Side-chain swaps in a minibinder for an N-acetyltransferase

The target was ribosomal-protein-alanine N-acetyltransferase from Rhizobiaceae.

Target sequence: MTTIRYAHSEDVPALAEVGMRAWEQAVTGVADLNALRDNARTAFLQFLSANWVKVIVAEDGGRIAGWAAREKLDEEITDLWVDPALQRRGIGTALLAAIEDEMRRSNVETADLQTHARNAPALAFFRNRGYSVNWLSVAYSPKLDRDVESVGLRRQLIEDQPIGYGPGGF

Starting binder sequence: MIYRYRIHLPSPDKDGNPRIVTFRVIEDRDEDGHTTPIWIPEPGQDIPLDVIDHVFSYYRKGGYPVVEIEPQ

Folding the sequences together gives this model.
Amino acid sequence: MTTIRYAHSEDVPALAEVGMRAWEQAVTGVADLNALRDNARTAFLQFLSANWVKVIVAEDGGRIAGWAAREKLDEEITDLWVDPALQRRGIGTALLAAIEDEMRRSNVETADLQTHARNAPALAFFRNRGYSVNWLSVAYSPKLDRDVESVGLRRQLIEDQPIGYGPGGF
Amino acid sequence: MIYRYRIHLPSPDKDGNPRIVTFRVIEDRDEDGHTTPIWIPEPGQDIPLDVIDHVFSYYRKGGYPVVEIEPQ
Repeated sequence: MTTIRYAHSEDVPALAEVGMRAWEQAVTGVADLNALRDNARTAFLQFLSANWVKVIVAEDGGRIAGWAAREKLDEEITDLWVDPALQRRGIGTALLAAIEDEMRRSNVETADLQTHARNAPALAFFRNRGYSVNWLSVAYSPKLDRDVESVGLRRQLIEDQPIGYGPGGF
Repeated sequence: MIYRYRIHLPSPDKDGNPRIVTFRVIEDRDEDGHTTPIWIPEPGQDIPLDVIDHVFSYYRKGGYPVVEIEPQ
């Protein structure tokens, strides 16, 4: 059974490991994992140690199966990670729905995110859930000595309504 | 600098008409002199996943461009 909850500070190591496994799968074939692994682990641990209160967790069968977060609690979903061993069980869908609901309750009108252009599974996942291409970009990365191709995706969370002239209209 | 790219896709739409995808392109140079182009789809377009690869292929090697530059 998959349940959604907020993170506890004790979750940080497990969240980082799930993030690392999901990240490694997402960048396979796109970058040299050995060159990037330590930087990615450091970034996960730094973010999670400082920001675990912002993290939504999915548990499945008593284990952490994935997590999502917005670093600035704004329009941008900065993290959505699902343990590769637990994929295709609706965990990513449940996490996305939960963070979108949190955004709606905060009156955030759009959900924005980005991923590598070569991450076809992520692109398909978000497109199937109502996200559209918002931008494409390429930027040279000195660390990787290559151009990094990125796709920005957007979903409208709060629809503009036609002006209504019903009871009490102004 | 802001300008337009019009990309003629190799396959037609469902009605047999030529498919054209249009982007506004914003190019700025950062403090280190690197260019960071951003392609923003014009409104009302659905950008299929295979079009994403065509856009980046055009940038790398001159794919299917029609370019219009709009002054700002």

Every structure and outcome here was predicted by computation, and none was measured in an experiment.

The first candidate carried Trp39→Ile, and its predicted affinity for the target worsened. In the binder's third strand, Trp39 had paired backbone to backbone with the target's Leu136 and laid its ring along Leu136, Ser137 and Val138. The isoleucine version could not be placed reliably, but a short, branched side chain may have covered that target strand poorly. The starting sequence remained the working design.

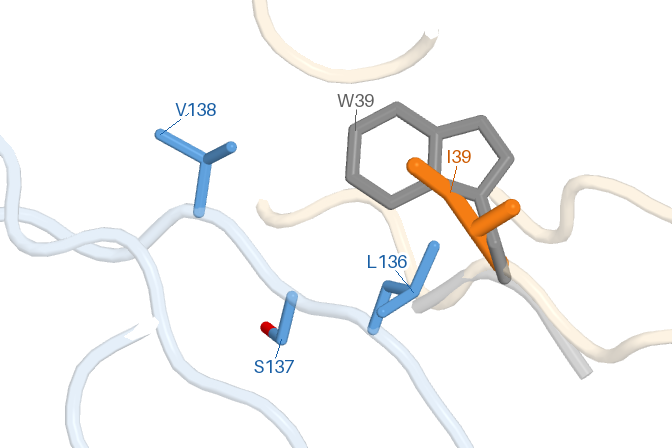
Trp39→Ile, with the old side chain in gray, the new one in orange, and target residues Leu136, Ser137 and Val138 in blue. Each close-up shows one of several predicted models, with close polar atoms joined by dashes; the discussion ignores those that don't recur across predictions.

The effect of Trp39→His together with Asp46→Gly was a large drop in predicted binding, and both were set aside. One swap put a smaller, more polar ring at position 39, while the other removed the loop aspartate that had formed a salt bridge with the target's Arg127. Either could have hurt, and there was no trustworthy model of the complex to inspect.

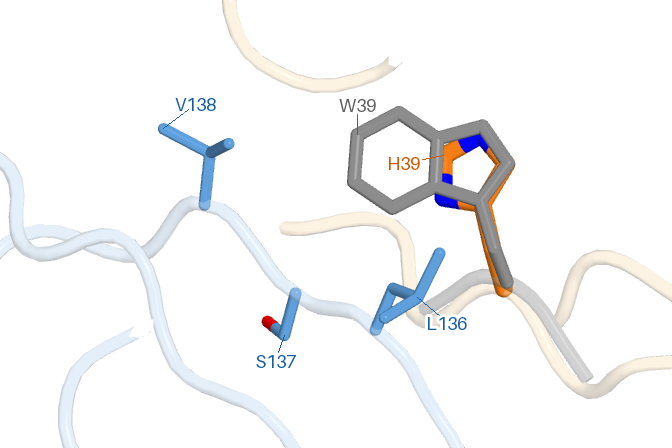
Trp39→His beside target residues Leu136, Ser137 and Val138.

With Ile38→His, the binder was expected to bind about equally well. This third-strand isoleucine had only grazed the target's Trp135, Leu136 and Ser137, whereas histidine rested against Ser137 and hydrogen-bonded to it. A new hydrogen bond often just replaces one with water, which may be why it brought no advantage. Ile38 stayed.

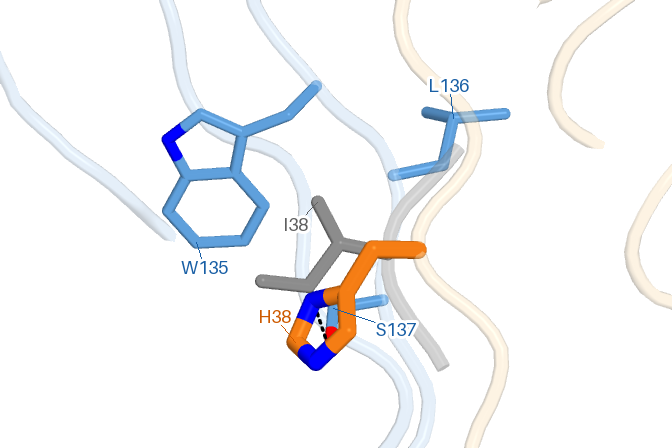
Ile38→His with the target's Trp135, Leu136 and Ser137.

As for Phe56→Lys, predicted binding suffered badly. From the binder's helix, Phe56 had reached across the target's Ala117, Leu136, Ser137, Val138 and Glu149. The lysine candidate gave no dependable bound structure, though a flexible, charged chain was probably a poor substitute for a broad ring on this largely nonpolar patch. The working design kept phenylalanine.

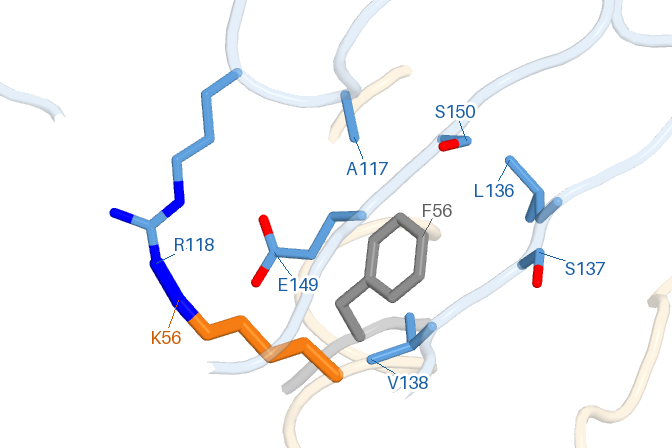
Phe56→Lys among target residues including Ala117, Leu136, Val138 and Glu149.

Next Phe23→Met was examined, and computed binding was essentially unaffected. Methionine, in the binder's second strand, touched the target's Leu136 as phenylalanine had, suggesting that either nonpolar side chain could serve. Elsewhere, the binder's Ile47 gained a backbone hydrogen bond to target Arg127, while binder His34 parted from target Tyr140 and binder Leu49 from target Ala124 and Arg127. The swap was not adopted.

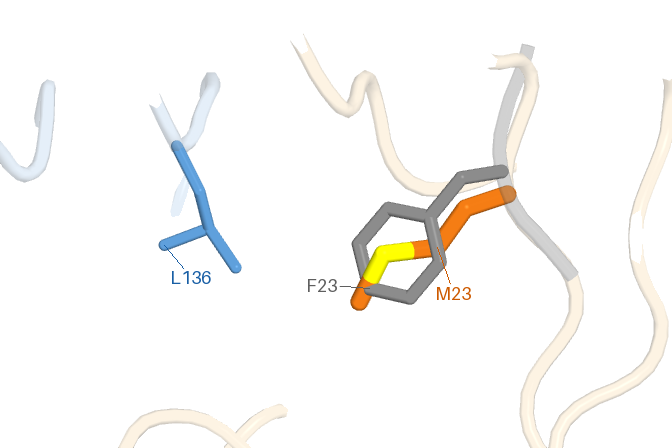
Phe23→Met next to the target's Leu136.

Then came Trp39→Phe, with predicted affinity roughly maintained. Phenylalanine preserved both the backbone pairing and the packing with the target's Leu136, though it no longer reached Ser137 or Val138. Set beside the isoleucine result, this suggested that a flat, hydrophobic ring over Leu136 mattered more than the full breadth of tryptophan. Trp39 stayed in place.

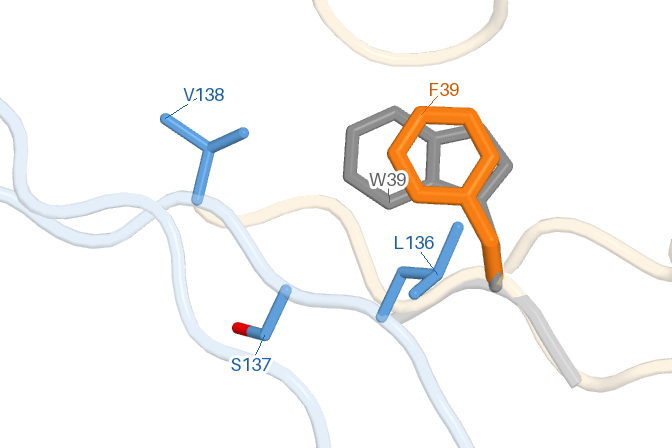
Trp39→Phe alongside target residues Leu136, Ser137 and Val138.

The effect of Pro37→Val was to improve predicted binding over the working design. This third-strand position kept its backbone pairing with the target's Val138 but lost its packing there and a backbone hydrogen bond to Ser137, while the binder's Pro41 gained contact with the target's Asn134. Valine generally suits a strand better than proline, so the benefit may have come from the shape of the backbone. Val37 entered the working design.

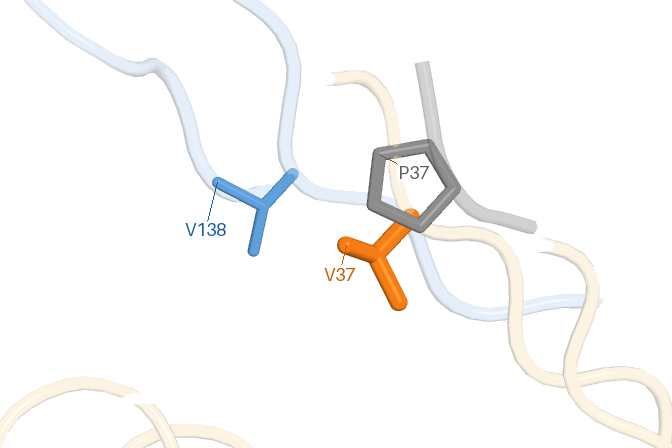
Pro37→Val opposite the target's Val138.

With Pro48→Ile, the binder was predicted to hold the target about as well as before. The loop proline had scarcely reached the target's Arg127, and isoleucine settled against it. Nonpolar contact with a flexible, charged side chain may have been worth little, and the binder's Pro41 also lost touch with the target's Asn134. Proline was retained.

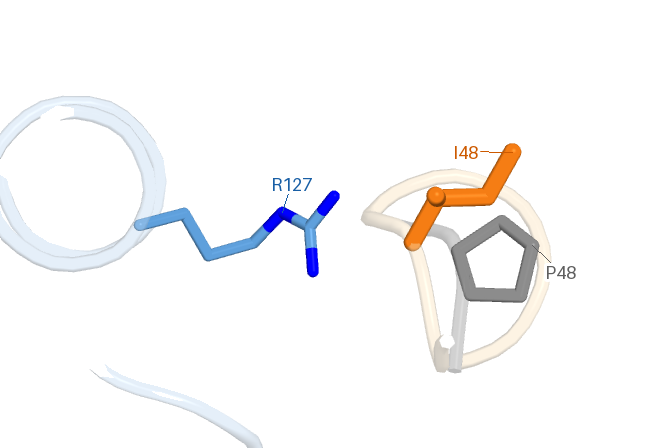
Pro48→Ile near target residue Arg127.

In the case of Phe23→Tyr, modelled binding suffered. Both rings lay against the target's Leu136, so the contacts did not explain the difference. Since methionine had been tolerated here, one reading was that the position needed to stay nonpolar and that tyrosine's hydroxyl was costly to bury. The swap was dropped.

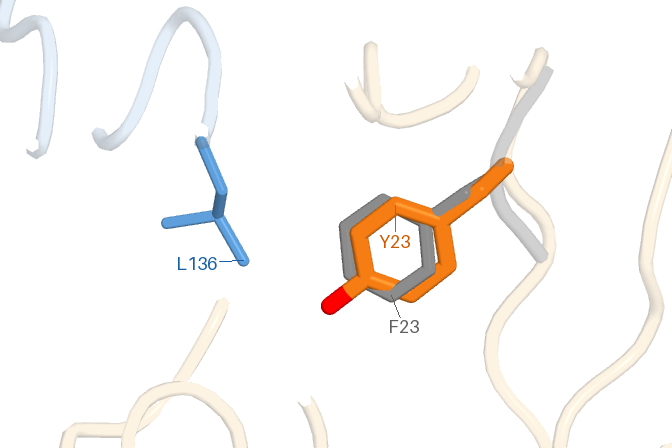
Phe23→Tyr with target residue Leu136.

Tyr5→Leu and Val66→Asn were examined together, and they enhanced predicted binding. Position 5 sat in the binder's first strand and position 66 in a loop, and neither made lasting contact with the target before or after. An effect on the binder's own fold was possible, but the gain could not be assigned to either swap alone. Both were carried forward alongside Val37.

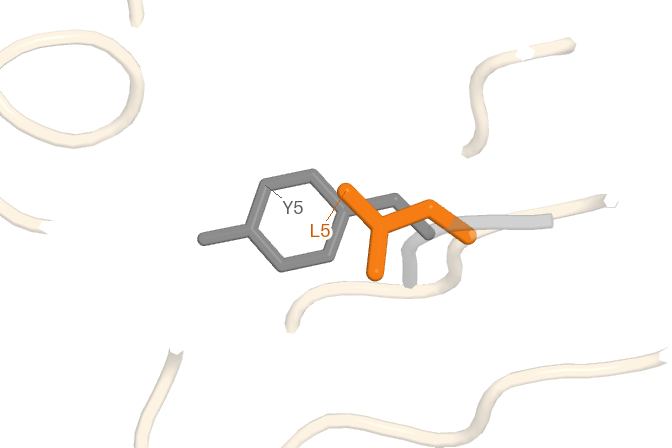
Tyr5→Leu, with no target residue near enough to be drawn.

The next candidate carried Thr36→Tyr, and predicted affinity held about level. In the third strand, threonine had skimmed the target's Val138 and Ala139, while the larger tyrosine leaned on Ala139. The binder's Leu49 also picked up contact with the target's Arg127. The extra packing apparently added little, and Thr36 remained.

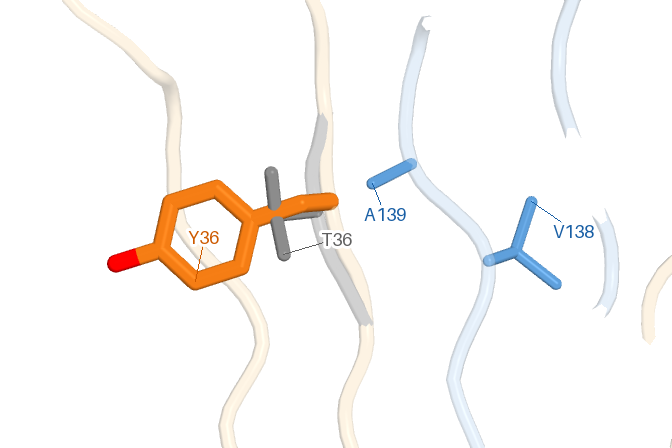
Thr36→Tyr beside the target's Val138 and Ala139.

The combined effect of Val37→Ala and Ile40→Phe left computed binding comparable to that of the working design. Alanine kept the backbone pairing with the target's Val138. Farther along the strand, Ile40 had brushed the target's Asn134, and phenylalanine instead lay against Trp135, while the binder's Phe56 lost contact with target Val138. The swaps may each have been neutral or may have offset one another. Neither was kept.

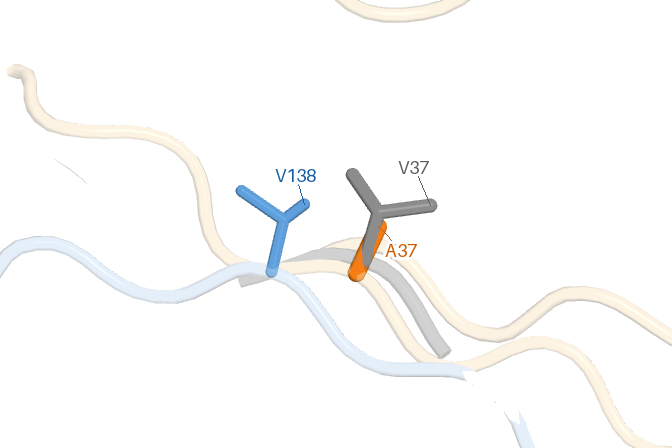
Val37→Ala facing target residue Val138.

With Ser57→Ala, the binder was expected to bind much as it had. Although it sat next to Phe56 in the binder's helix, position 57 had no persistent contact with the target as either residue. Alanine usually favors a helix, but no benefit showed, and serine stayed.

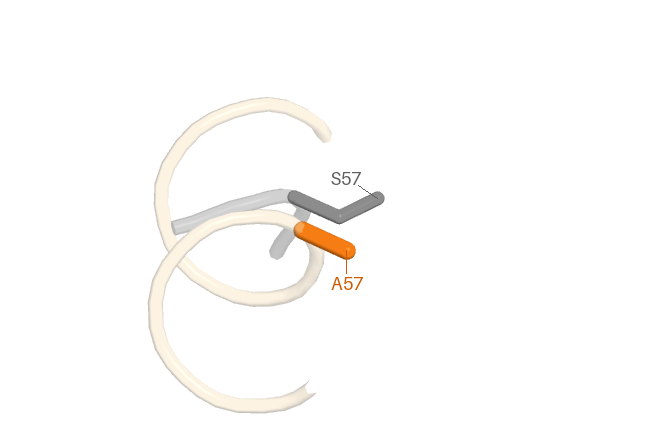
Ser57→Ala, with no target residue within drawing distance.

On the matter of Leu49→Glu, predicted binding was little changed. Leucine, in the binder's helix, had rested on the target's Leu123, whereas glutamate made only glancing contact with Ala120 and Arg127 and formed no salt bridge. That suggested the nonpolar contact with Leu123 was dispensable. The working design retained leucine.

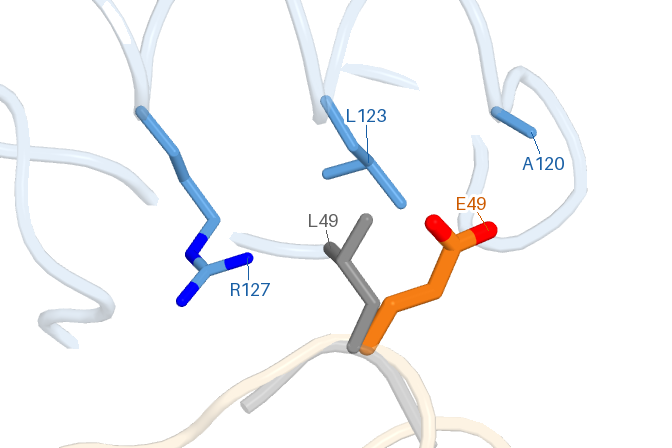
Leu49→Glu with target residues Ala120, Leu123 and Arg127.

When Val67→Ala was examined, modelled binding was enhanced. This position in the binder's fourth strand had no sustained contact with the target in either form, so the contacts offered no explanation. The smaller side chain may have let the binder's fold settle more favorably. Ala67 joined the working design.

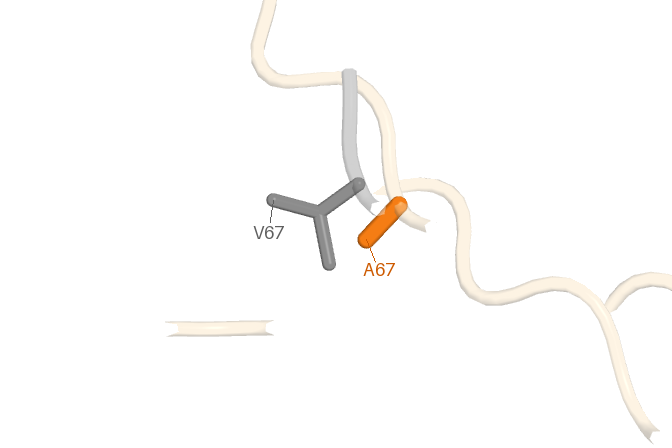
Val67→Ala, with no target residue close enough to appear.

Another candidate combined Trp39→Met with Phe56→Asn, and predicted affinity worsened sharply. Methionine kept the backbone pairing and packing with the target's Leu136 but gave up Ser137 and Val138. Asparagine touched only the target's Glu149, leaving the rest of phenylalanine's patch behind. Around them, the binder's Ile52 traded target Val133 for Ala117 and Leu123, binder Arg60 added packing against target Glu149, and binder Pro41 lost target Asn134. Removing both rings probably left the target's Leu136 and Val138 poorly covered, though each swap's share was unknown. Both were rejected.

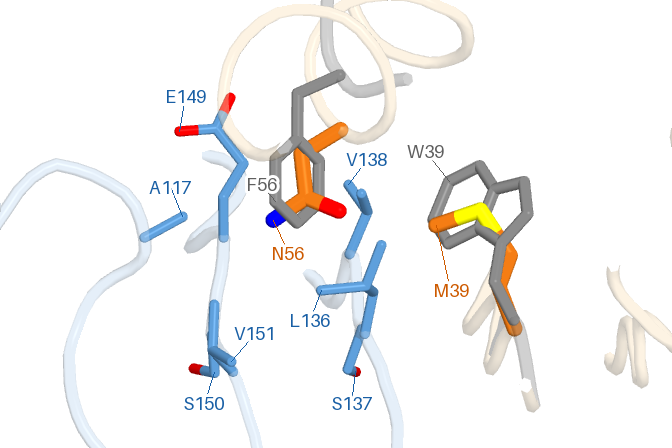
Trp39→Met and Phe56→Asn among target residues including Ala117, Leu136, Ser137, Val138 and Glu149.

The effect of Asp46→His with Ile52→Tyr was greatly reduced predicted binding. Histidine hardly met the target's Arg127, so the salt bridge was gone. In the binder's helix, Ile52 had fitted against the target's Val133, Leu136 and Val151. Tyrosine lost Val151, and the binder's Phe56 lost target Ser137. The missing charge, a bulky ring in a site suited to isoleucine, or both could have been responsible. Neither swap went forward.

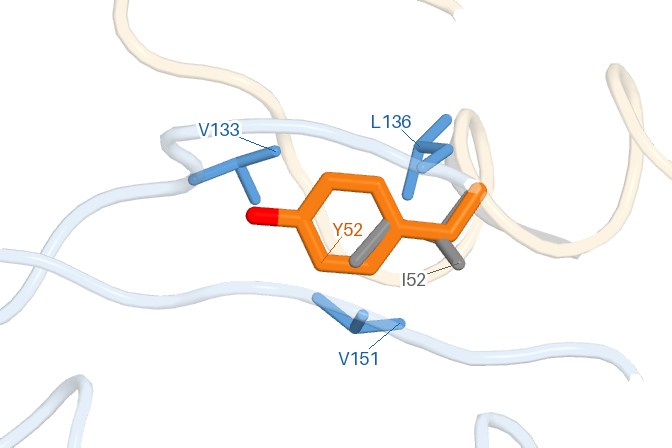
Ile52→Tyr with the target's Val133, Leu136 and Val151.

With Val37→Phe, the binder was predicted to bind less well. In the current working design, Val37 made backbone hydrogen bonds to the target's Ser137 and Val138, and phenylalanine preserved them, leaving the decline unexplained by contacts. Given that valine had helped and alanine had been tolerated in a paired swap, the position may have preferred a compact side chain on an ordinary strand backbone. Valine stayed.

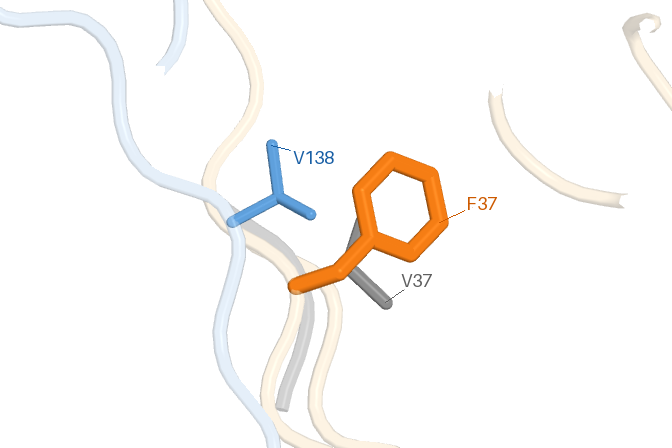
Val37→Phe across from the target's Val138.

The best design overall therefore carried Tyr5→Leu, Pro37→Val, Val66→Asn and Val67→Ala. Its interface was modelled with confidence, and its predicted binding was far better than that of the starting binder.

Final binder sequence: MIYRLRIHLPSPDKDGNPRIVTFRVIEDRDEDGHTTVIWIPEPGQDIPLDVIDHVFSYYRKGGYPNAEIEPQ

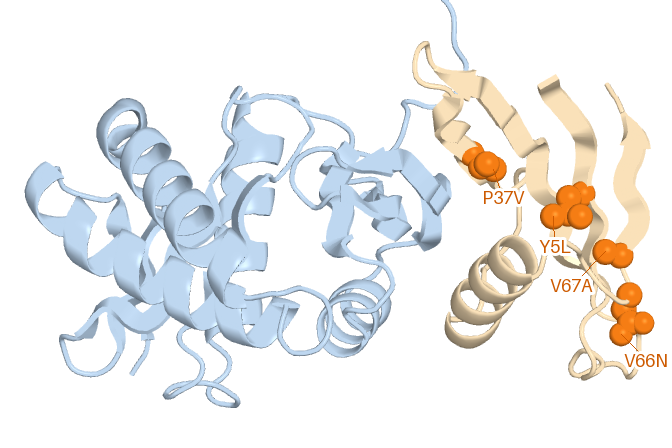
The whole final complex, with the target in pale blue, the binder in pale orange and the side chains that differ from the start as orange spheres.

Taken together, the predictions favored a binder that paired its backbone with the target's Val138 and Leu136, through positions 37 and 39, and covered that strand with hydrophobic side chains. On the binder, that meant valine at 37, tryptophan or phenylalanine at 39, phenylalanine at 56, and phenylalanine or methionine at 23. Isoleucine at 52 and an aspartate at 46 facing the target's Arg127 also appeared worth keeping, although they were changed only in paired swaps. The binder's Val55 and Tyr59 added to the cover, and its Arg60 formed a salt bridge with the target's Glu149, but these were never varied.

The predictions went against lysine at binder position 56, isoleucine at 39, tyrosine at 23, proline or phenylalanine at 37, and losing the rings at 39 and 56 together. Extra contacts from positions 36, 38 and 48 brought no clear gain. What the models favored was an intact nonpolar cover over the target's Leu136 and Val138, supported from outside the interface by alanine at 67 and by the combination of leucine at 5 with asparagine at 66.